User: How does a binder grip a site where exposed aromatic rings lie between charged side chains and a glycine-rich loop? The target is an ASCH domain-containing protein from Bacillales, and the binder is a nanobody, numbered sequentially along its chain.

Target: MKCLTIRQPWATLIALGEKQLETRSWQTAYRGELAIHAGMGIDTTACRQEPFKSALARHGFTVDNLPRGAIIATSRLAGCYEVTQAAADEGWPGGNELVFGDYAPGRYAWKLEDVTALARPIPAKGRLSFWEYPVLEGEQ

Starting design: EVKLVESGGGLVQPGGSLRLSCAASGSTFILFWMGWYRQTPGKQRDLVADILGLSNTNYGDSVKGRFTISRDNTKNTVYLQMNSLKPEDTAVYYCYGETSSMKKYWGQGTQVTVSS

This is the structural model for those sequences.
């Protein structure tokens, strides 16, 4: 299972559908299933600021109850788009997406679709970049 | 309110080419993404290609190198040039548009049939 590790609260915002674009400094040609892994790190300042605080609170989350060190959702990586000044000049991205990511030109926005939160998070250590989580109990 | 109208579908022999067009009308909203999905009976729609703005393209793996998406300067018309068509490309092709808030709009679909 291909995984991406994301710091909190951004990982939970993705799992909740409040954040649909993941911004990265690197592009990818990968398309397909992508598990969302919440890392051990939490940005507590972000969790207490708007619009993060309200977005989390709509779903019962605060800085104190965010999952960490676990796979928390499945998704599909549907697209990878270079961030450009031209798109920014036209008002892209809209809404909270701009605040929930880093849209400096030359970075990349990864479009995540079909996000499904896991009923029971799967504890796992995260790694940089894409990494593989073994199929549960070694089953294939 | 927003209407997307596809054209250019039809019957073509394997190895042939088609060019699909899709025009948006009745919209004052900016469609930041425009593109194409396709669907065969009994399956979900699969992404064929989309474009963010005028130049930022994304392709499904099965069509990379064969299909080219483009968009004119009006942002309200998207094109799909389909080359080296295969029987597996037979599907209903749907135009779509999407706002910066990720609201999707769909066309009615146009049939593409690739057979000898």
């Amino acid at each position: 299972m291909k995984c991406l590790t994301i710091r909190q609260p951004w990982a939970t915002l993705i799992a909740l559908g409040e954040k649909q674009l993941e911004t990265r400094s690197w592009q990818t040609a990968y398309r397909g299933e992508l598990a969302i892994h919440a890392g051990m790190g939490i940005d507590t300042t972000a969790c207490r600021q708007e619009p993060f605080k309200s977005a989390l609170a709509r779903h019962g989350f605060t800085v104190d109850n965010l999952p960490r060190g676990a796979i928390i959702a499945t998704s599909r990586l549907a697209g990878c788009y270079e961030v450009t000044q031209a798109a920014a000049d036209e008002g892209w991205p809209g809404g909270n997406e701009l605040v929930f990511g880093d849209y400096a030109p030359g970075r990349y926005a990864w479009k995540l679709e079909d996000v499904t939160a896991l009923a029971r998070p799967i504890p796992a250590k995260g790694r940089l970049s894409f990494w593989e989580y073994p199929v549960l109990e070694g089953e294939q | 309110e927003v209407k997307l109208v596809e054209s250019g579908g039809g019957l073509v022999q394997p190895g042939g080419s088609l060019r699909l067009s899709c025009a948006a009308s009745g919209s004052t909203f900016i469609l930041f993404w425009m593109g194409w999905y396709r669907q065969t009976p009994g399956k979900q729609r699969d992404l064929v290609a989309d474009i963010l703005g005028l130049s930022n393209t994304n392709y499904g793996d099965s069509v990379k190198g064969r299909f080219t998406i483009s968009r004119d300067n009006t942002k309200n018309t998207v094109y799909l040039q389909m080359n080296s068509l295969k029987p597996e490309d037979t599907a209903v092709y749907y135009c779509y548009g999407e706002t910066s808030s990720m609201k999707k709009y769909w066309g009615q679909g146009t049939q593409v049939t690739v057979s000898s």

Expert: It must cover the rings while finding partners for the polar groups it buries. The structures here are computed, and each edit's effect is inferred from a predicted interface rather than measured. Edits are always in the binder, and each mutant is built on and compared with the working design, the best so far.

User: Binder N58 hydrogen-bonds to target R31, Y81 and the A78 backbone, while Y96 grazes target K111 and S100 the G91–G94 loop. Does N58F+Y96W+S100H weaken or strengthen predicted binding?

Expert: It weakens it greatly, leaving no reliable pose. Phenylalanine cannot make asparagine's side-chain hydrogen bonds, a plausible cause, though all three edits add bulk.

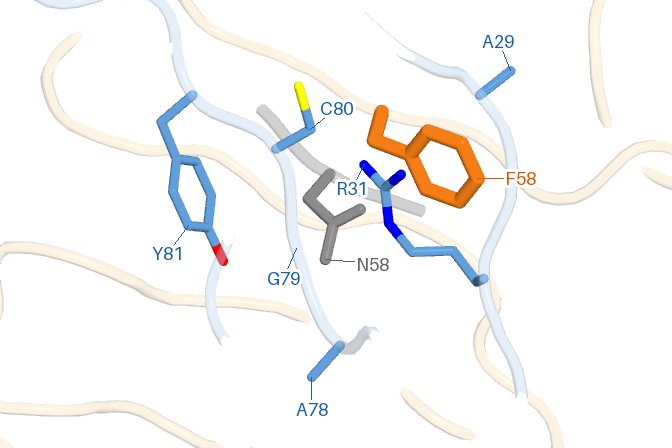
N58F near target R31, A78 and Y81, with the old side chain gray, the new one orange and target residues blue. In every panel, a dashed line is a polar contact in that particular model; the text goes by what most predictions agree on, which may be fewer bonds.

User: Binder W33 lies against target L21, Y81, W92 and K111; E98 pairs with target K111 but sits near E113. Would W33F+E98Y bind less well than the working design?

Expert: No, it is predicted to bind far better, and becomes the working design. F33 still meets target Y81 and W92, while Y98 rests on K111 and hydrogen-bonds to E113. Target K111 gains a salt bridge from binder D50 and a hydrogen bond from Y96, and binder Y37 bonds to target R76. Relief of charge repulsion and a smaller ring may both contribute.

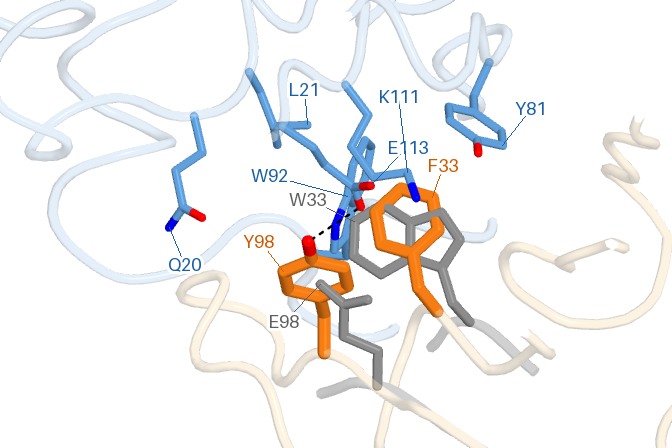
W33F+E98Y with target Y81, W92, K111 and E113.

User: Binder F32 contacts target E90, G91 and W92, L52 meets target Y81 and W92, and Y96 has that new bond. Is binding gained or reduced with F32Y+L52F+Y96F?

Expert: Sharply reduced, in the prediction. Y32 hydrogen-bonds to target E90 and F52 keeps both aromatic neighbours, but F96 cannot bond to target K111, and binder N58 loses its bond to Y81. Those losses may outweigh the gain.

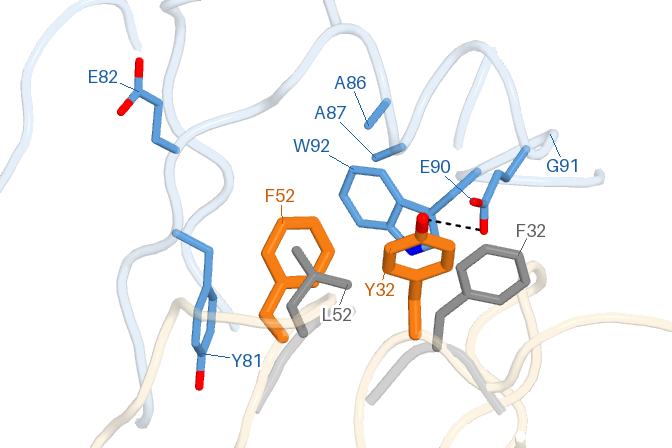
F32Y+L52F with target Y81, A87, E90 and W92.

User: L52H+Y98I+M102L changes that same leucine, the tyrosine at target K111 and E113, and a methionine touching target Q20, L21, E97 and K111. Is it beneficial, detrimental or neutral?

Expert: Strongly detrimental as modelled, with no dependable placement. Losing the Y98 hydrogen bond could matter, but three contact points change at once.

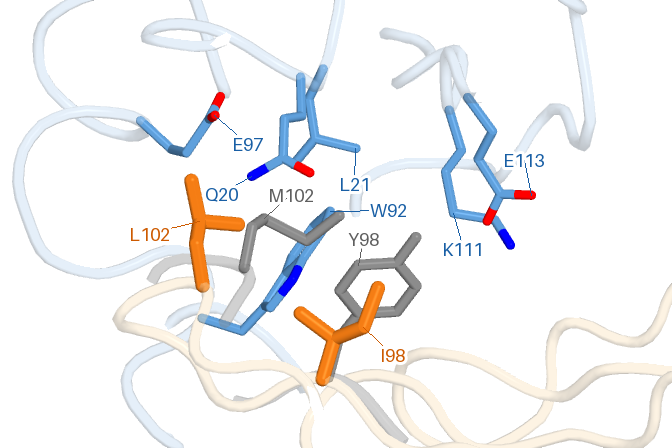
Y98I+M102L laid onto the earlier pose, near target Q20, L21, K111 and E113.

User: Binder L52 sits on target Y81 and W92, and K104 forms a salt bridge with target E113. Is L52W+K104H tolerated without loss of affinity?

Expert: No, much predicted affinity is lost, and the pose is uncertain. Tryptophan may be too large, or mostly neutral histidine may fail to sustain the salt bridge.

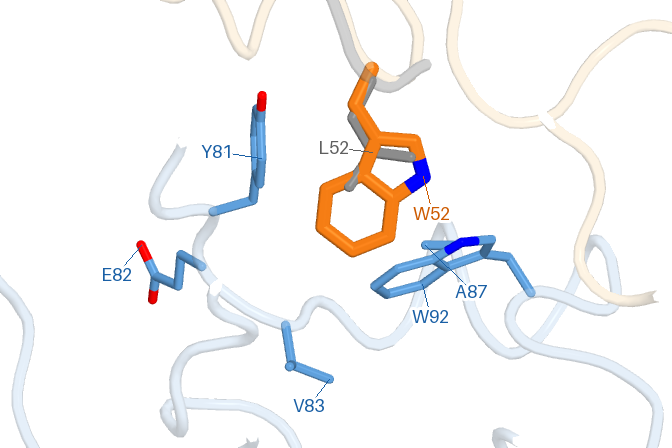
L52W laid onto the earlier pose, beside target Y81, A87 and W92.

User: Binder N58 bonds to target R31, A78 and Y81, and the S100 backbone bonds to that of target G94. Does N58I+S100Y weaken or strengthen binding?

Expert: Predicted binding weakens severely, and no convincing complex emerges. Again a nonpolar residue replaces N58, which suggests its hydrogen bonds matter, although Y100 could also be responsible.

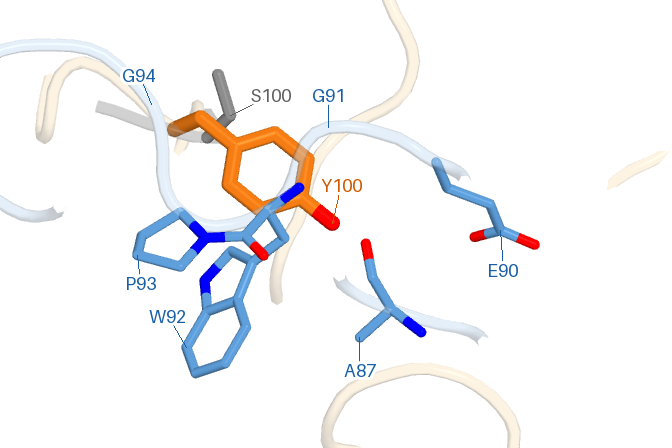
S100Y laid onto the earlier pose, by target G91, W92, P93 and G94.

User: Would L52F alone, replacing the leucine on target Y81 and W92, bind less well than the working design?

Expert: No, it is expected to bind better, and is carried forward. F52 keeps both contacts and reaches target A87; binder I30 now meets target E90, though F32 leaves G91. The ring probably fills this hydrophobic patch more fully. The earlier loss with F32Y+L52F+Y96F therefore points to the other edits or their combination.

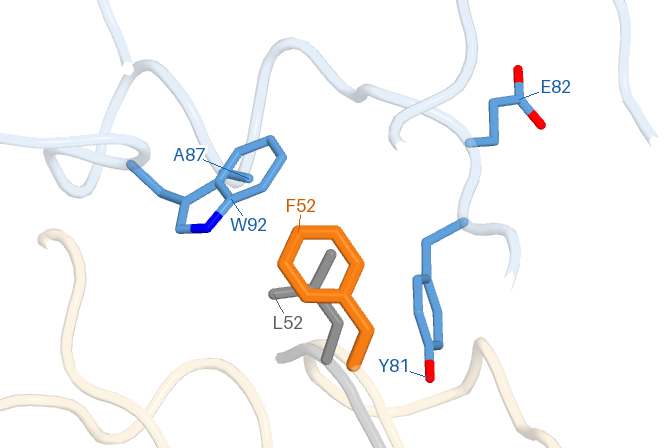
L52F among target Y81, E82, A87 and W92.

User: Binder Y98 lies along target K111 and hydrogen-bonds to E113. Is binding gained or reduced with Y98F?

Expert: Predicted binding is reduced. F98 only brushes the target, and binder Y96 and K104 lose their polar links to target K111 and E113. Since only a hydroxyl is removed, its bond likely helps hold this cluster in place.

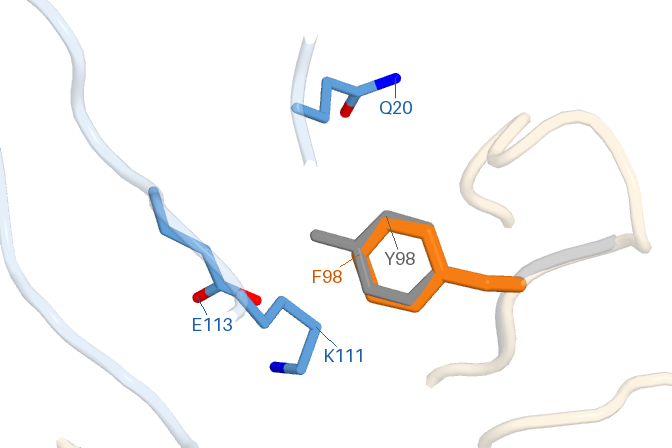
Y98F near target Q20, K111 and E113.

User: Binder L54 makes no lasting contact with the target. Which label fits L54S: beneficial, detrimental or neutral?

Expert: Neutral, by prediction, so the working design stays. Serine finds no steady partner either, which probably explains the indifference, even though binder I30 slips off target E90.

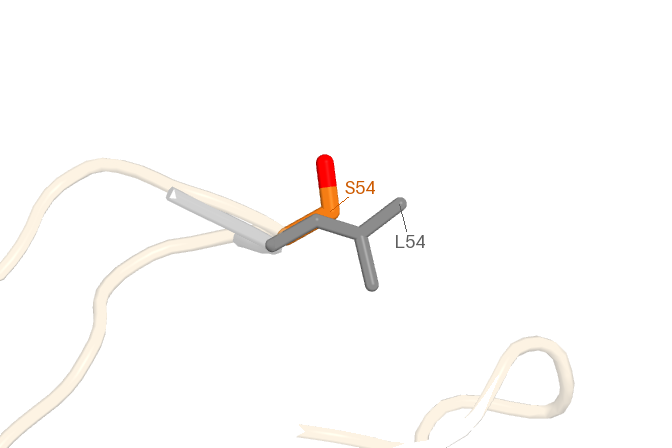
L54S, with no target residue close enough to draw.

User: Binder F32 covers target E90 and W92, while Y96 and Y98 bond to target K111 and E113 respectively. Is F32L+Y96Q+Y98N tolerated?

Expert: No, computed affinity falls steeply and the binder has no settled position. Three rings give way to smaller side chains that may not reach the same partners.

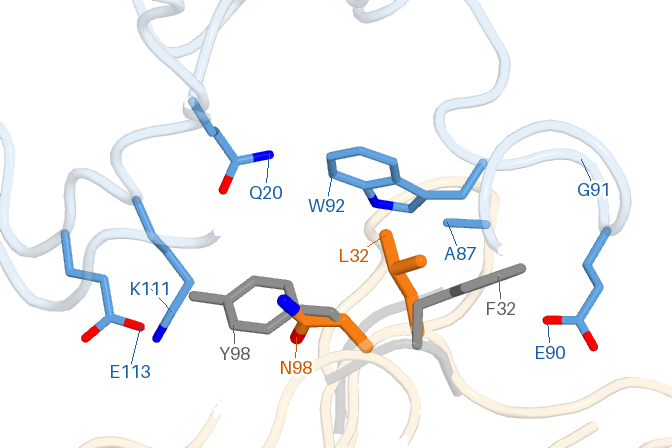
F32L+Y98N laid onto the earlier pose, with target E90, W92, K111 and E113.

User: Beside F32 on target E90 and W92, binder F33 touches target Y81, W92 and K111. Does F32Y+F33D weaken or strengthen binding?

Expert: It weakens modelled binding greatly, with no trustworthy pose. Burying aspartate against aromatic rings is probably costly, even near a lysine, but F32Y may share the blame.

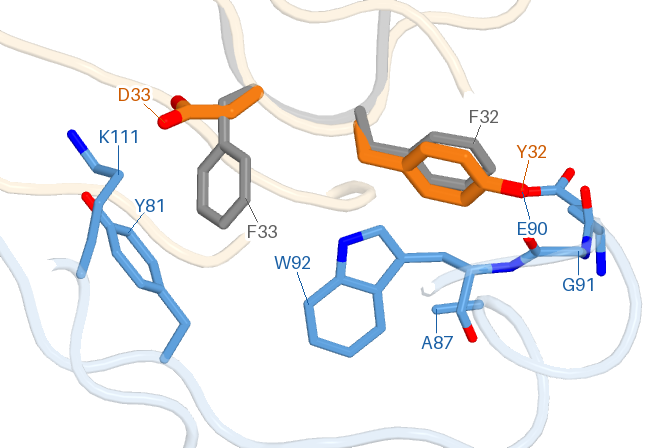
F32Y+F33D laid onto the earlier pose, with target Y81, E90, W92 and K111.

User: Binder T99 has no steady partner, S100 touches target W92 and bonds backbone to backbone with G94, and S101 skims target G94, G95 and E97. Would T99D+S100R+S101Y bind less well?

Expert: No, predicted binding improves, making this the working design. R100 keeps the G94 bond and adds one to the target's G91 backbone, Y101 lies over target G94 and G95, and D99 stays unengaged. Binder Y96 loses its bond to K111. Glycines leave backbone accessible, which may suit the longer side chains, though no edit is isolated.

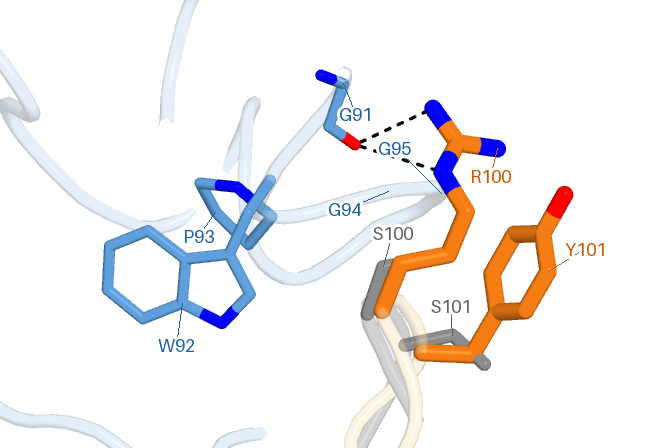
S100R+S101Y along the target loop from G91 to G95.

User: Binder F32 meets target E90 and W92, F52 meets Y81, A87 and W92, and Y101 covers those glycines. Is F32L+F52Y+Y101L beneficial, detrimental or neutral?

Expert: Detrimental in the prediction. L32 shifts toward target P93, Y52 bonds to the target's G91 backbone but leaves A87 and W92, and L101 keeps only G94. Binder F33 also leaves target W92, so poorer coverage of that ring may be the cost.

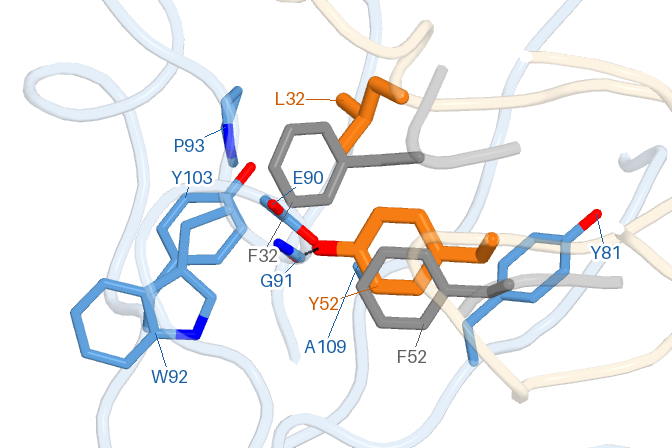
F32L+F52Y with target Y81, G91, W92 and P93.

User: Binder Y96 now only grazes target K111. Is Y96E tolerated without loss of affinity?

Expert: No, the predicted loss is large. E96 forms a salt bridge with target K111 but also lies near E113, and binder Y37 and N58 lose bonds to target R76 and Y81. Repulsion between the acids plausibly unsettles the wider interface.

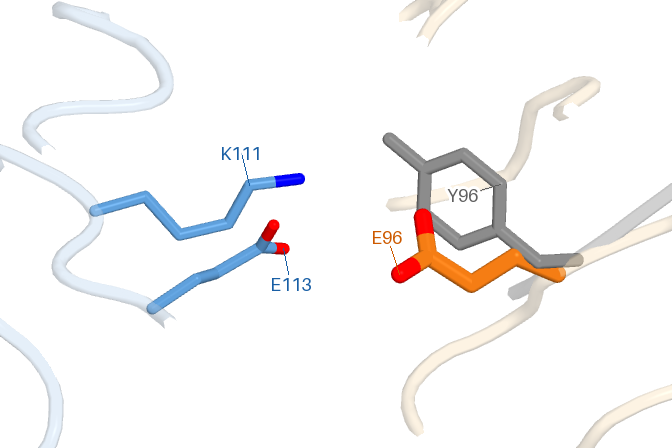
Y96E beside target K111 and E113.

User: Binder F32 rests on target E90 and W92, Y98 engages target K111 and E113, and R100 bonds to target G91 and G94. Does F32L+Y98E+R100S weaken or strengthen binding?

Expert: It is predicted to weaken it greatly. L32 retains its neighbours and E98 pairs with target K111, but the bonds from positions 98 and 100 to E113 and G91 vanish, as do binder Y37's to R76 and E113. A salt bridge seems poor compensation for that network.

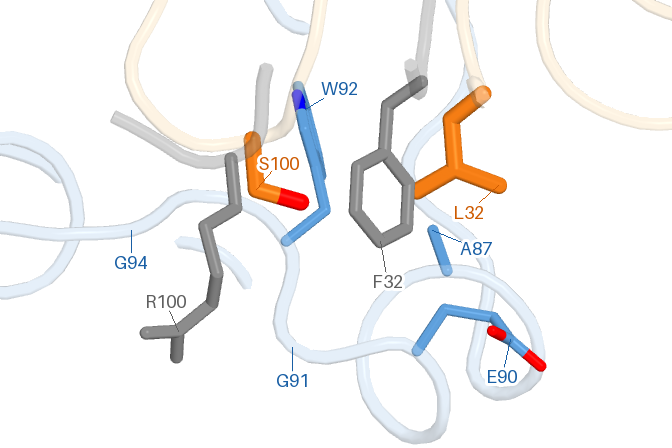
F32L+R100S with target E90, G91, W92 and G94.

User: Would F32S, removing just the ring on target E90 and W92, bind less well than the working design?

Expert: Yes, less well as modelled. S32 touches and hydrogen-bonds to target W92 but no longer covers E90, which also loses its salt bridge with binder K75. Serine is probably too small to span both residues.

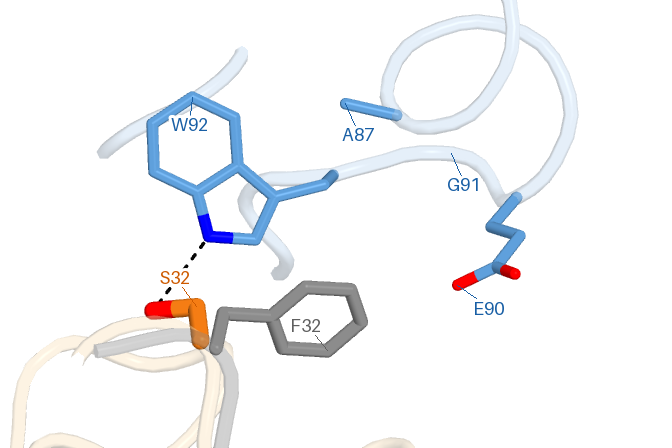
F32S near target A87, E90, G91 and W92.

User: Binder N58 still bonds to target R31, A78 and Y81. M102 contacts target L21, E97 and K111, with a backbone bond to Q20. Is binding gained or reduced with N58V+M102V?

Expert: Predicted binding is heavily reduced, with no clear docking arrangement. Valine offers neither asparagine's amide nor methionine's reach, and either shortfall could contribute.

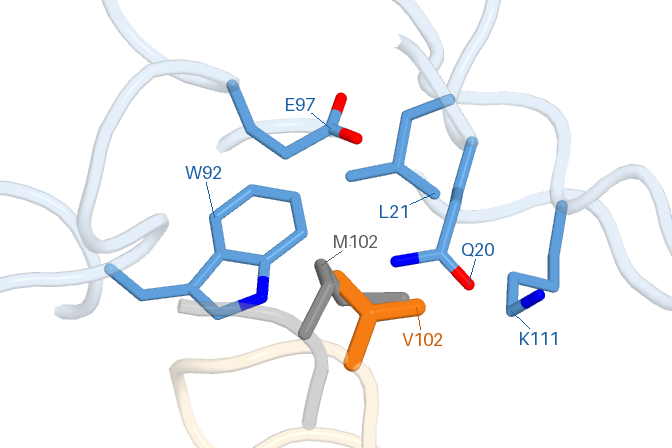
M102V near target Q20, L21, E97 and K111.

User: And M102L alone, at that same contact with target L21, E97 and K111: beneficial, detrimental or neutral?

Expert: Detrimental to computed binding. L102 touches target Q20, L21 and E97 but lacks the K111 contact and the backbone bond to Q20. Methionine's flexible, unbranched chain may fit this spot better.

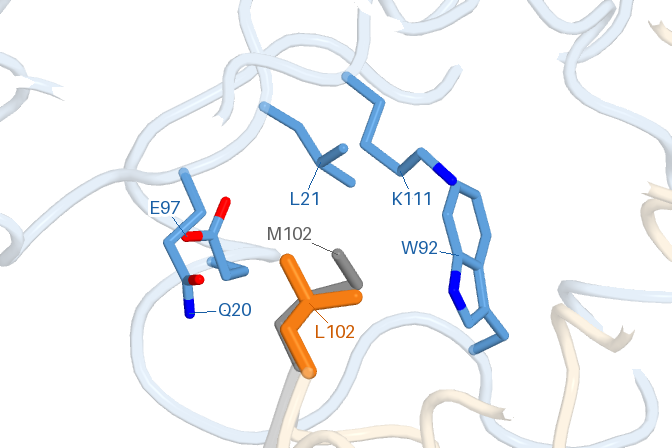
M102L with target Q20, L21, E97 and K111.

User: Which design is best overall?

Expert: The one carrying W33F+L52F+E98Y+T99D+S100R+S101Y, predicted to bind far better than the start, with a confidently modelled interface.

Final design: EVKLVESGGGLVQPGGSLRLSCAASGSTFILFFMGWYRQTPGKQRDLVADIFGLSNTNYGDSVKGRFTISRDNTKNTVYLQMNSLKPEDTAVYYCYGYDRYMKKYWGQGTQVTVSS

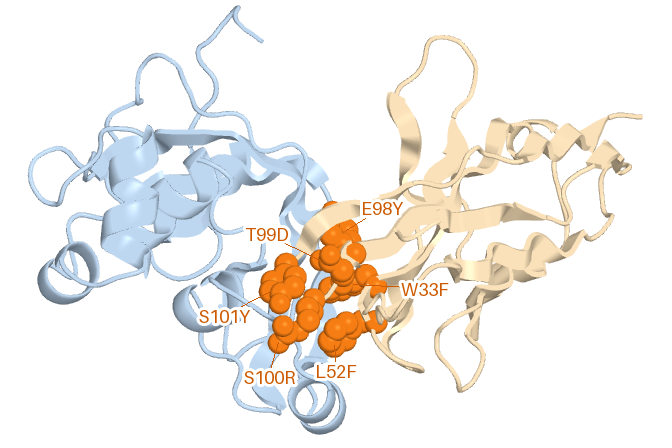
The final complex, with the target pale blue, the binder pale orange and side chains that differ from the start as orange spheres.

User: What does this target want from a binder?

Expert: The predictions favor phenylalanines at binder positions 32, 33 and 52, together covering target Y81 and W92. Around them they favor polar partners: binder N58 for target R31, A78 and Y81, D50 for K111, and the Y98 hydroxyl, with Y37 and K104, for E113. Binder R100 and Y101 follow the glycine-rich loop, and flexible M102 reaches target L21 and K111. Single edits support the choices at 32, 52, 98 and 102; the rest depend on combined edits or modelled contacts.

They argue against shrinking the aromatic contacts to small side chains, nonpolar residues at 58, branched ones at 102, and glutamate at 96 or 98, where an acid drawn to target K111 risks meeting E113 as well.